# Shaping an antibody against a Roadblock/LAMTOR2 domain protein

The target is a Roadblock/LAMTOR2 domain-containing protein from Agaricomycetes.

Target sequence: MPAELEQTLSMLSAHRSVLGYILLSRGEQVSIIRHSGVVFEGDQGKKYAAVIRRIVESVQTGLEEDSIRFMRIRTKRHELMISPDQRYLLAVLHDPAI

The binder is an antibody Fv, which starts as: VH: QVQLQESGPGLVKPSETLSLTCTVSGFSVSRAFWHWVRQAPGKGLEWLGVIYVSGSTDYNTPFTSRLTISVDTSKNQFSLKLSSVTAADTAVYYCAREIIFVIDHWGQGTLVTVSS VL: EIVLTQSPDFQSVTPKEKVTITCRASQSVSNYFHWYQQKPDQSPKLLIKHASTLESGIPSRFSGSGSGTDFTLTINSLEAEDAATYYCQQLMLPPFTFGQGTKLEIK

Folding the sequences together gives this model.
């Protein structure tokens, strides 16, 4: 895993507004490489990973000739930030009021 | 309006590779997720796998070493290859379209018999 | 793997009666849950999407309810053409799974 990505994950873990993150590999098979925060633990984390990945794939279907670099989904309580690239997908859940 | 049609050999010998194609008309193969599902005679539905627009796939656990799903956008088709078949792979094979987390359309199905 | 268990496996039903089919998931699937009808020698057909939304073209005598782990398909006033096998499906977590099916026959 690249050193820059390790530094980013460390910064996220230290940030007060970050409730958690999940990092996926995007090779032939998608897997959870790392996660942080109670929201992404256990079976619930696996379900979030599956849903987030399939949301990104669905939006990508609509863009055809373009690639998603960043998605921000603001809910009533939280913000989900998703940063996909060719190798990885990083999703961060945070409290935007902090 | 969308139509899916499975095609391929109806008879395959044990240990050989089962190969099927789903031809999609009235809809672009690059605008949905595409599934293969099978049904052994007198049995229930068994999900095999799905291919996404990125080219990534999910395969059902028993098939991860034998199954390949691929897309040919120039022909508006997607396909299934299942290697090392046995009599247990005898089934009707369906292709299916997924739009926004629901499979909303199915092909008519094609029977594949594995027999010497 | 999320196992879907349907009940009953078989039901023989008089026309115009109300039919209830249940499906239980081994863990929550939220509303990524669908019902399909398969008539003899035909491909499956989508009936109910996202637990309770009736697919376009499906008669209003069909309805779905539930969320999470417990789901119900209801046919109000059964018609002869409803003789079929019914499958529930989850599309939340791969590997995606179907219930074992419920066969309805006409008395």
């Amino acid at each position: 895993m690249p050193a820059e990505l390790e530094q980013t994950l460390s910064m996220l873990s230290a940030h007060r507004s970050v409730l958690g993150y999940i990092l996926l590999s995007r090779g032939e098979q998608v897997s959870i490489i790392r996660h942080s925060g109670v929201v992404f633990e256990g079976d619930q984390g696996k379900k979030y990973a599956a849903v987030i990945r399939r949301i990104v794939e669905s939006v990508q279907t609509g863009l055809e000739e373009d690639s998603i670099r960043f998605m921000r989904i603001r809910t009533k309580r939280h913000e989900l930030m998703i940063s996909p690239d060719q190798r990885y997908l990083l999703a961060v859940l945070h409290d935007p009021a902090i | 309006q969308v139509q899916l049609q499975e095609s391929g050999p109806g008879l395959v010998k044990p240990s050989e590779t089962l190969s099927l194609t789903c031809t999609v008309s009235g809809f672009s193969v690059s605008r949905a997720f595409w599934h293969w599902v099978r049904q052994a005679p007198g049995k229930g539905l068994e999900w095999l796998g799905v291919i996404y627009v990125s080219g990534s796939t999910d395969y059902n656990t028993p098939f991860t070493s034998r199954l390949t799903i691929s897309v040919d956008t120039s022909k508006n088709q997607f396909s299934l290859k299942l290697s090392s078949v046995t009599a247990a792979d005898t089934a009707v094979y369906y292709c299916a379209r997924e739009i926004i987390f629901v499979i909303d359309h199915w092909g008519q199905g094609t029977l594949v018999t594995v027999s010497s | 793997e999320i196992v879907l268990t349907q009940s009953p496996d078989f039901q023989s039903v008089t026309p115009k009666e109300k039919v209830t089919i249940t499906c239980r998931a081994s863990q929550s699937v939220s509303n990524y849950f669908h019902w399909y009808q398969q008539k003899p020698d035909q491909s499956p057909k989508l009936l109910i999407k996202h637990a309770s939304t009736l697919e376009s073209g499906i008669p209003s005598r069909f309805s779905g309810s539930g969320s999470g782990t417990d789901f119900t398909l209801t046919i109000n006033s059964l018609e002869a053409e409803d003789a079929a096998t019914y499958y529930c499906q989850q599309l939340m977590l791969p590997p995606f799974t179907f219930g074992q099916g419920t066969k309805l026959e006409i008395k």

The site is a largely helical stretch from D43 to G62, with loop residues R26 to V30, L63 and E64 nearby. It mixes charged side chains, such as K47, R53, R54 and E57, with nonpolar ones, such as V51 and I55.

Binder residues carry H: (heavy chain) or L: (light chain), target residues have no prefix, and numbering is sequential along each chain. Nothing here has been assayed: all structures and effects on binding are computed. Each trial makes one mutation in the parent, the best design so far.

## CDR-L3 and the heavy-chain loops

Would L:M92D make the binder better? Probably not; predicted binding is weaker. The methionine in CDR-L3 lies against K47 and V51. Aspartate forms a salt bridge with K47 but leaves V51, and although contacts appear elsewhere, L:Q27, L:Y32 and L:L93 lose theirs. An added charge pair apparently does not repay the disturbed light-chain packing.

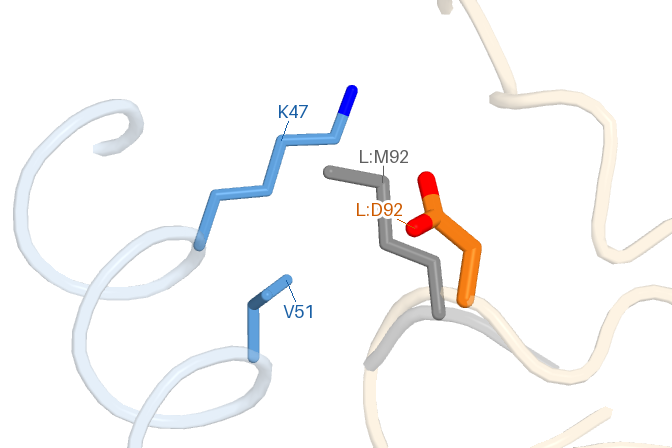
L:M92D beside target K47 and V51, with the old side chain gray, the new one orange and target residues blue. The close-ups each come from a single predicted structure, whose polar contacts are dashed; the description keeps to bonds found in a majority of the models.

Will the target be bound less tightly after H:Y52Q? Yes, far less tightly, by prediction. This CDR-H2 tyrosine rests against R53, R54 and E57 and hydrogen-bonds to R54. The glutamine variant cannot be placed reliably, so its contacts are unknown. Plausibly, a flexible amide cannot replace a broad ring lying across long charged side chains.

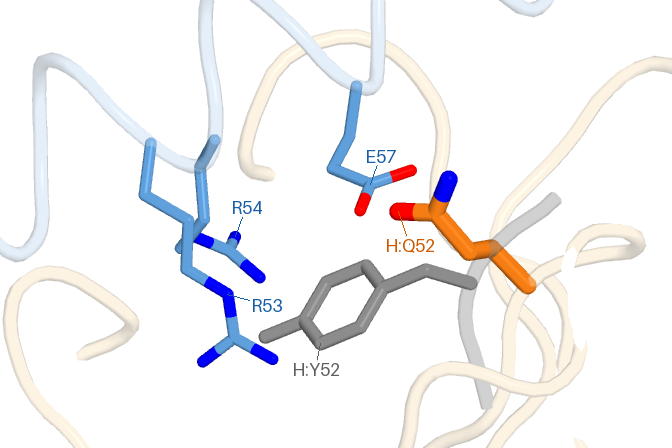
H:Y52Q laid onto the parent's pose, with target R53, R54 and E57.

Is H:T57Y harmful or helpful to the complex? Helpful, the prediction says, and the variant becomes the parent. Threonine in CDR-H2 only grazes E28 and R53, whereas tyrosine settles against E28 and Q29. The larger side chain seems to reach loop surface that threonine leaves unused.

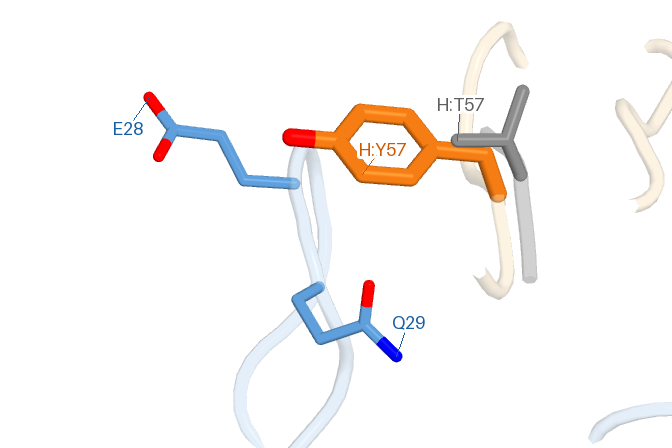
H:T57Y with target E28 and Q29.

Is it true, as a colleague thinks, that H:F101E binds more poorly than this new parent? Yes, computed binding is much poorer. The CDR-H3 phenylalanine sits against R54 and I55. Glutamate might be expected to pair with R54, yet hardly reaches it, and light-chain contacts with K47 and V51 also disappear. This spot appears to need nonpolar bulk more than a complementary charge.

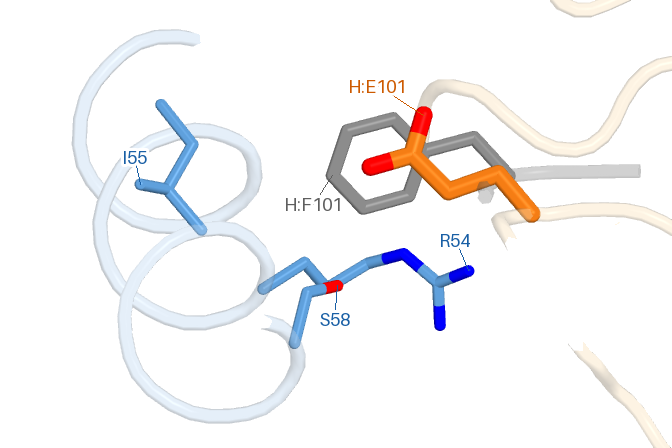
H:F101E with target R54, I55 and S58.

Is H:S56D favorable or unfavorable for binding? Strongly unfavorable, as modelled. In the current parent, this CDR-H2 serine hydrogen-bonds to the backbone of G27. Aspartate keeps that bond and adds packing and a salt bridge with R26, but it also brings negative charge close to E57. Repulsion, perhaps with the cost of stripping water from a carboxylate, probably outweighs the gain.

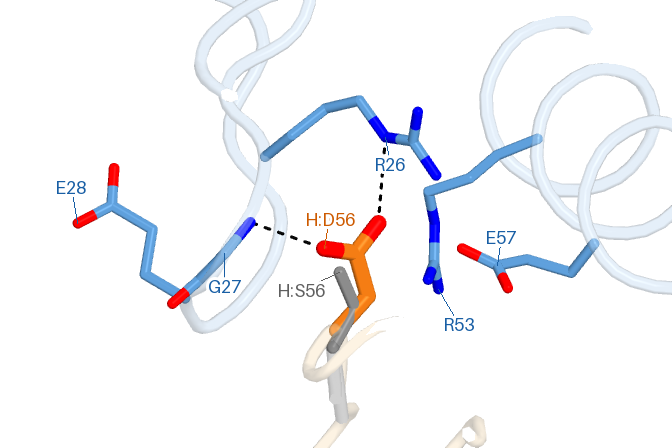
H:S56D with target R26, G27, E28, R53 and E57.

## Along the helix, from V51 toward E64

Would L:Y32L improve the binder? Probably, yes; predicted binding strengthens, and the mutation joins H:T57Y in the parent. The CDR-L1 tyrosine leans on V51, which leucine only brushes, so the local contact does not explain the result. Elsewhere, H:Y57 gains hydrogen bonds with the backbone of Q29 and V30, and L:Q27 meets D43. The smaller residue may let the whole Fv seat itself better.

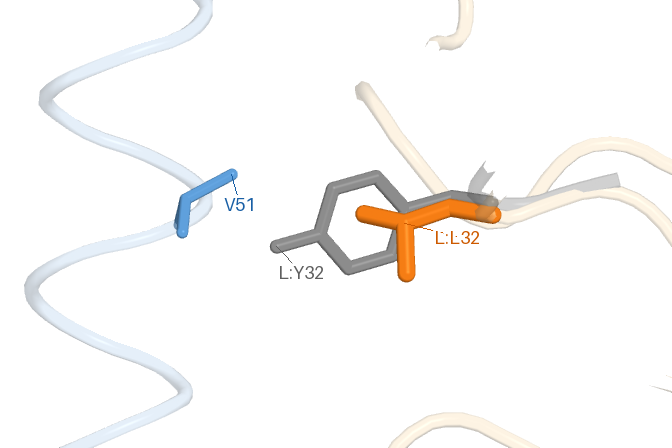
L:Y32L with target V51.

Will H:E98Y loosen the hold on the target? Yes, a looser hold is predicted. The CDR-H3 glutamate forms a salt bridge with R54, which tyrosine replaces with a hydrogen bond. Other contacts shift both ways, with H:Y52 reaching R53 while H:Y57 and H:Y59 lose bonds to Q29. The likely cost is removing the countercharge to R54.

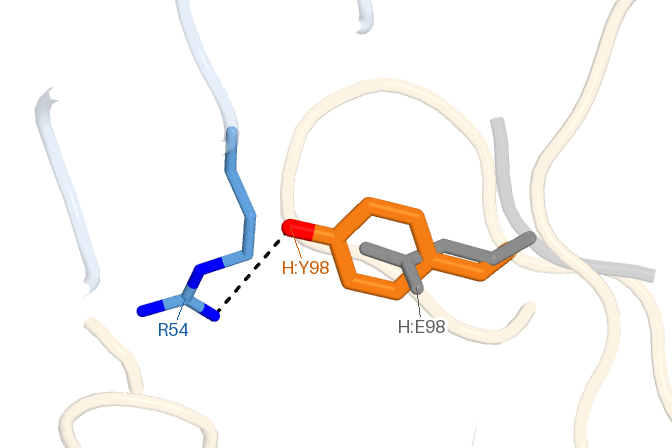
H:E98Y with target R54.

Does H:R31Q harm or help the complex? It is predicted to do considerable harm. In the parent, this CDR-H1 arginine hydrogen-bonds to the backbone of T61, near the end of the helix. Glutamine bonds to E64 instead. H:S56 switches from G27 to E57, and H:Y57 loses its backbone bond with V30. Arginine's reach and charge may suit the exposed carbonyls at a helix end and steady the pose.

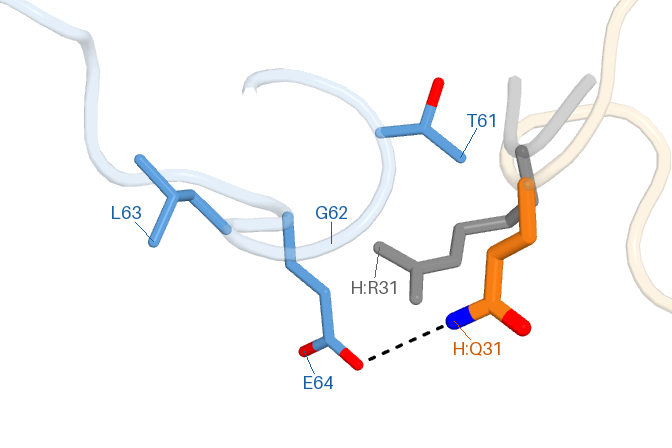
H:R31Q with target T61, G62, L63 and E64.

Is a colleague justified in suspecting that H:D58Q binds more poorly than the parent? Yes, it is expected to bind far more poorly. The CDR-H2 aspartate forms a salt bridge with R53. Glutamine is longer and neutral, and the variant has no trustworthy pose. Loss of the charge pair is the natural explanation, though there are no new contacts to check it against.

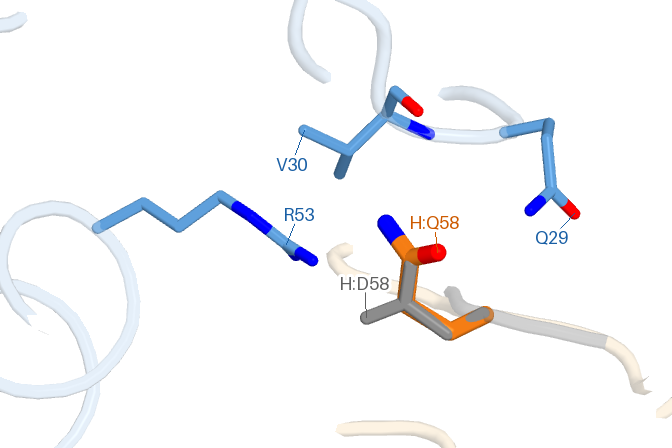
H:D58Q laid onto the parent's pose, with target Q29, V30 and R53.

Does H:V53M favor or disfavor binding? It heavily disfavors predicted binding. Valine in CDR-H2 fits against Q60 and T61, while methionine merely skims T61. Its neighbors gain contacts with R53 but lose hydrogen bonds to E57, G27 and Q29. A compact, branched side chain seems to fit where a longer one displaces the binder's loop.

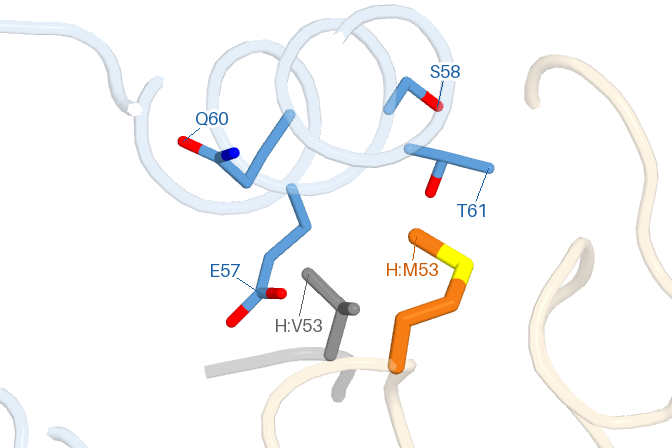
H:V53M with target E57, S58, Q60 and T61.

## CDR-L1 and CDR-H1

Would L:Q27W make a better binder? Probably not; its computed binding looks worse. The CDR-L1 glutamine lies against D43 and K47 and hydrogen-bonds to K47. Tryptophan retains only the contact with D43. It has no side-chain oxygen to accept a bond from lysine, which may be why the extra bulk does not pay.

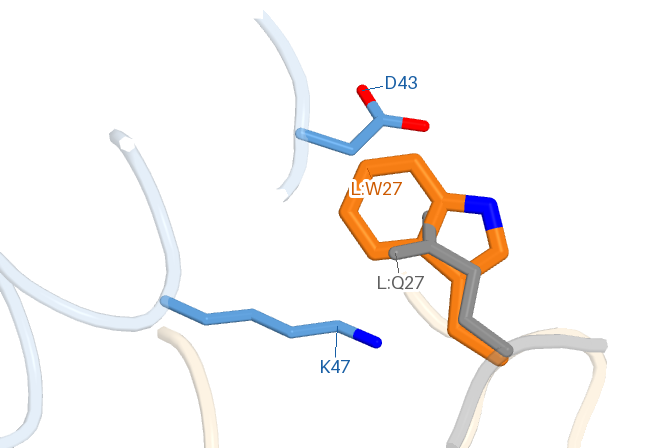
L:Q27W with target D43 and K47.

Will the target be held less tightly after H:F33Y? Yes, much less tightly, according to the prediction. The CDR-H1 phenylalanine covers E57, S58 and T61. Tyrosine adds only a hydroxyl, yet no dependable pose emerges. The ring may sit too snugly to admit an extra polar group, although no contact confirms this.

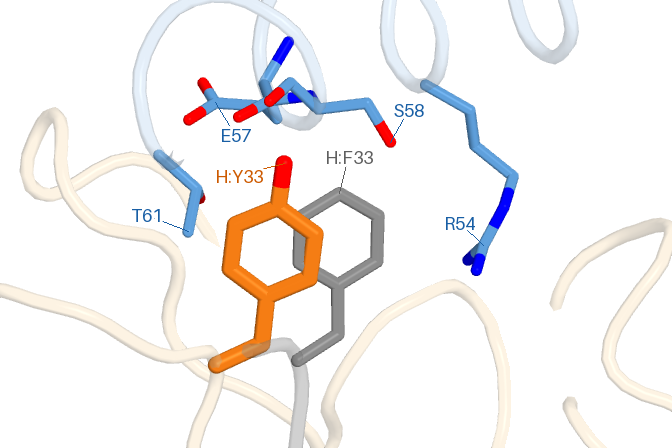
H:F33Y laid onto the parent's pose, with target R54, E57, S58 and T61.

Is H:R31Y harmful or helpful? Very harmful to the modelled complex. Tyrosine rests on T61 and hydrogen-bonds to E64, giving up arginine's bond to the T61 backbone. CDR-H2 also loses hydrogen bonds with G27, E28 and V30. The resemblance to H:R31Q suggests that a neutral bond to E64 cannot substitute for arginine at the helix end.

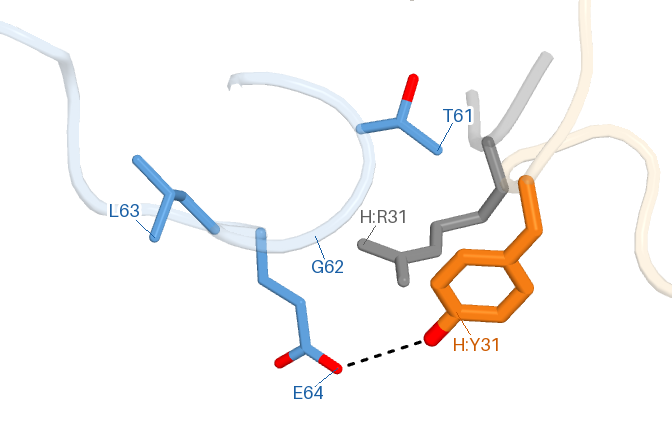
H:R31Y with target T61, G62, L63 and E64.

## CDR-L3 and CDR-H3 around R53 and R54

Is it true that L:P94L binds more poorly than the parent? Yes, predicted binding falls sharply. The CDR-L3 proline makes only glancing contact with A50 and R53, and the leucine variant cannot be positioned with confidence. Contacts do not explain so large a loss. Proline restricts the backbone, so it may serve to hold the loop in shape.

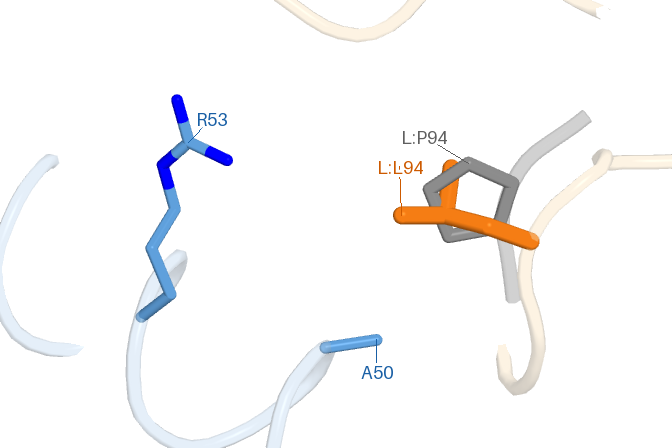
L:P94L laid onto the parent's pose, with target A50 and R53.

Is L:L91E favorable or unfavorable for binding? Unfavorable, by prediction. Leucine in CDR-L3 scarcely meets R54, whereas glutamate forms a salt bridge with it, so contacts alone would suggest a gain. However, R54 already pairs with H:E98, and another acid nearby may cost more in repulsion and lost hydration than it returns.

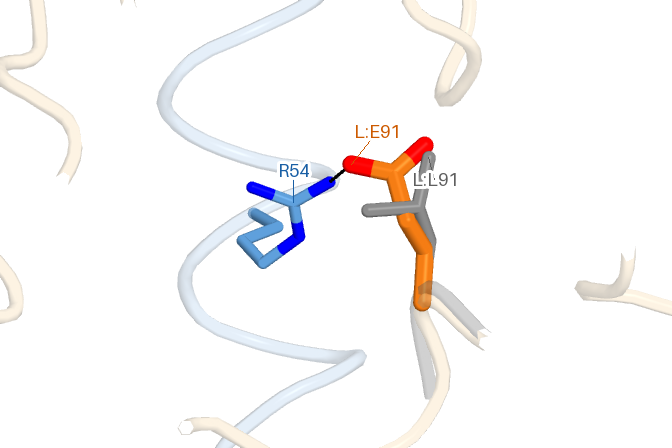
L:L91E with target R54.

Would H:E98Q make the binder better? Probably not; predicted binding is far worse. Glutamine has nearly the shape of glutamate but no charge, and the salt bridge with R54 dwindles to a faint touch. Despite new contacts with V30 and E57, the bridge between H:D58 and R53 also goes. Together with H:E98Y, this points to negative charge as the important property here.

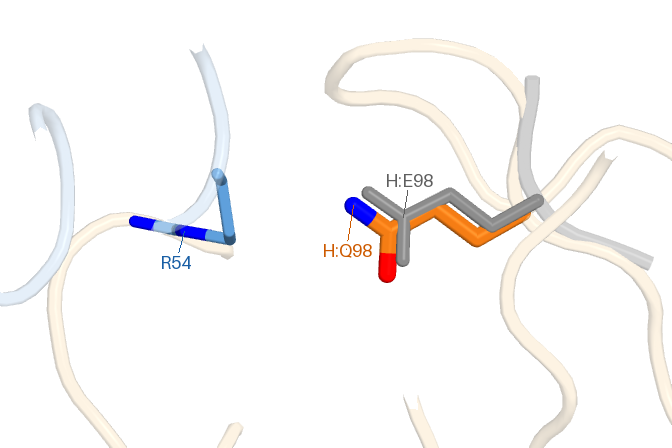
H:E98Q with target R54.

## The interface as a whole

The best design carries H:T57Y and L:Y32L. It is predicted to bind far better than the starting antibody, with moderate confidence in its modelled interface.

Final sequence: VH: QVQLQESGPGLVKPSETLSLTCTVSGFSVSRAFWHWVRQAPGKGLEWLGVIYVSGSYDYNTPFTSRLTISVDTSKNQFSLKLSSVTAADTAVYYCAREIIFVIDHWGQGTLVTVSS VL: EIVLTQSPDFQSVTPKEKVTITCRASQSVSNLFHWYQQKPDQSPKLLIKHASTLESGIPSRFSGSGSGTDFTLTINSLEAEDAATYYCQQLMLPPFTFGQGTKLEIK

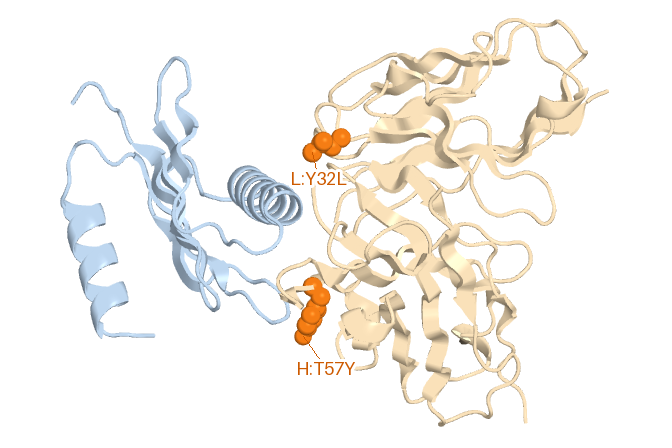
The whole final complex, with the target pale blue, the binder pale orange and the side chains introduced by H:T57Y and L:Y32L as orange spheres.

At the center of the site, the predictions favor an acidic partner for each arginine, H:D58 for R53 and H:E98 for R54, with the aromatic rings of H:F33, H:Y52 and H:F101 lying along the helix. Toward the helix end they favor compact H:V53 against Q60 and T61, and H:R31 reaching the T61 backbone. Beside the target's loop, they favor small, neutral H:S56 and a tyrosine at H:57 against E28 and Q29.

On the light chain, they favor polar L:Q27 and nonpolar L:M92 around K47, leucine over tyrosine at L:32, and proline at L:94.

They argue against neutralizing H:D58, H:E98 or H:R31, and against enlarging H:F33, H:V53 or L:Q27. They also disfavor adding acids simply because a basic target residue is near: at L:92, H:56 and L:91 a new salt bridge forms, and predicted binding still weakens.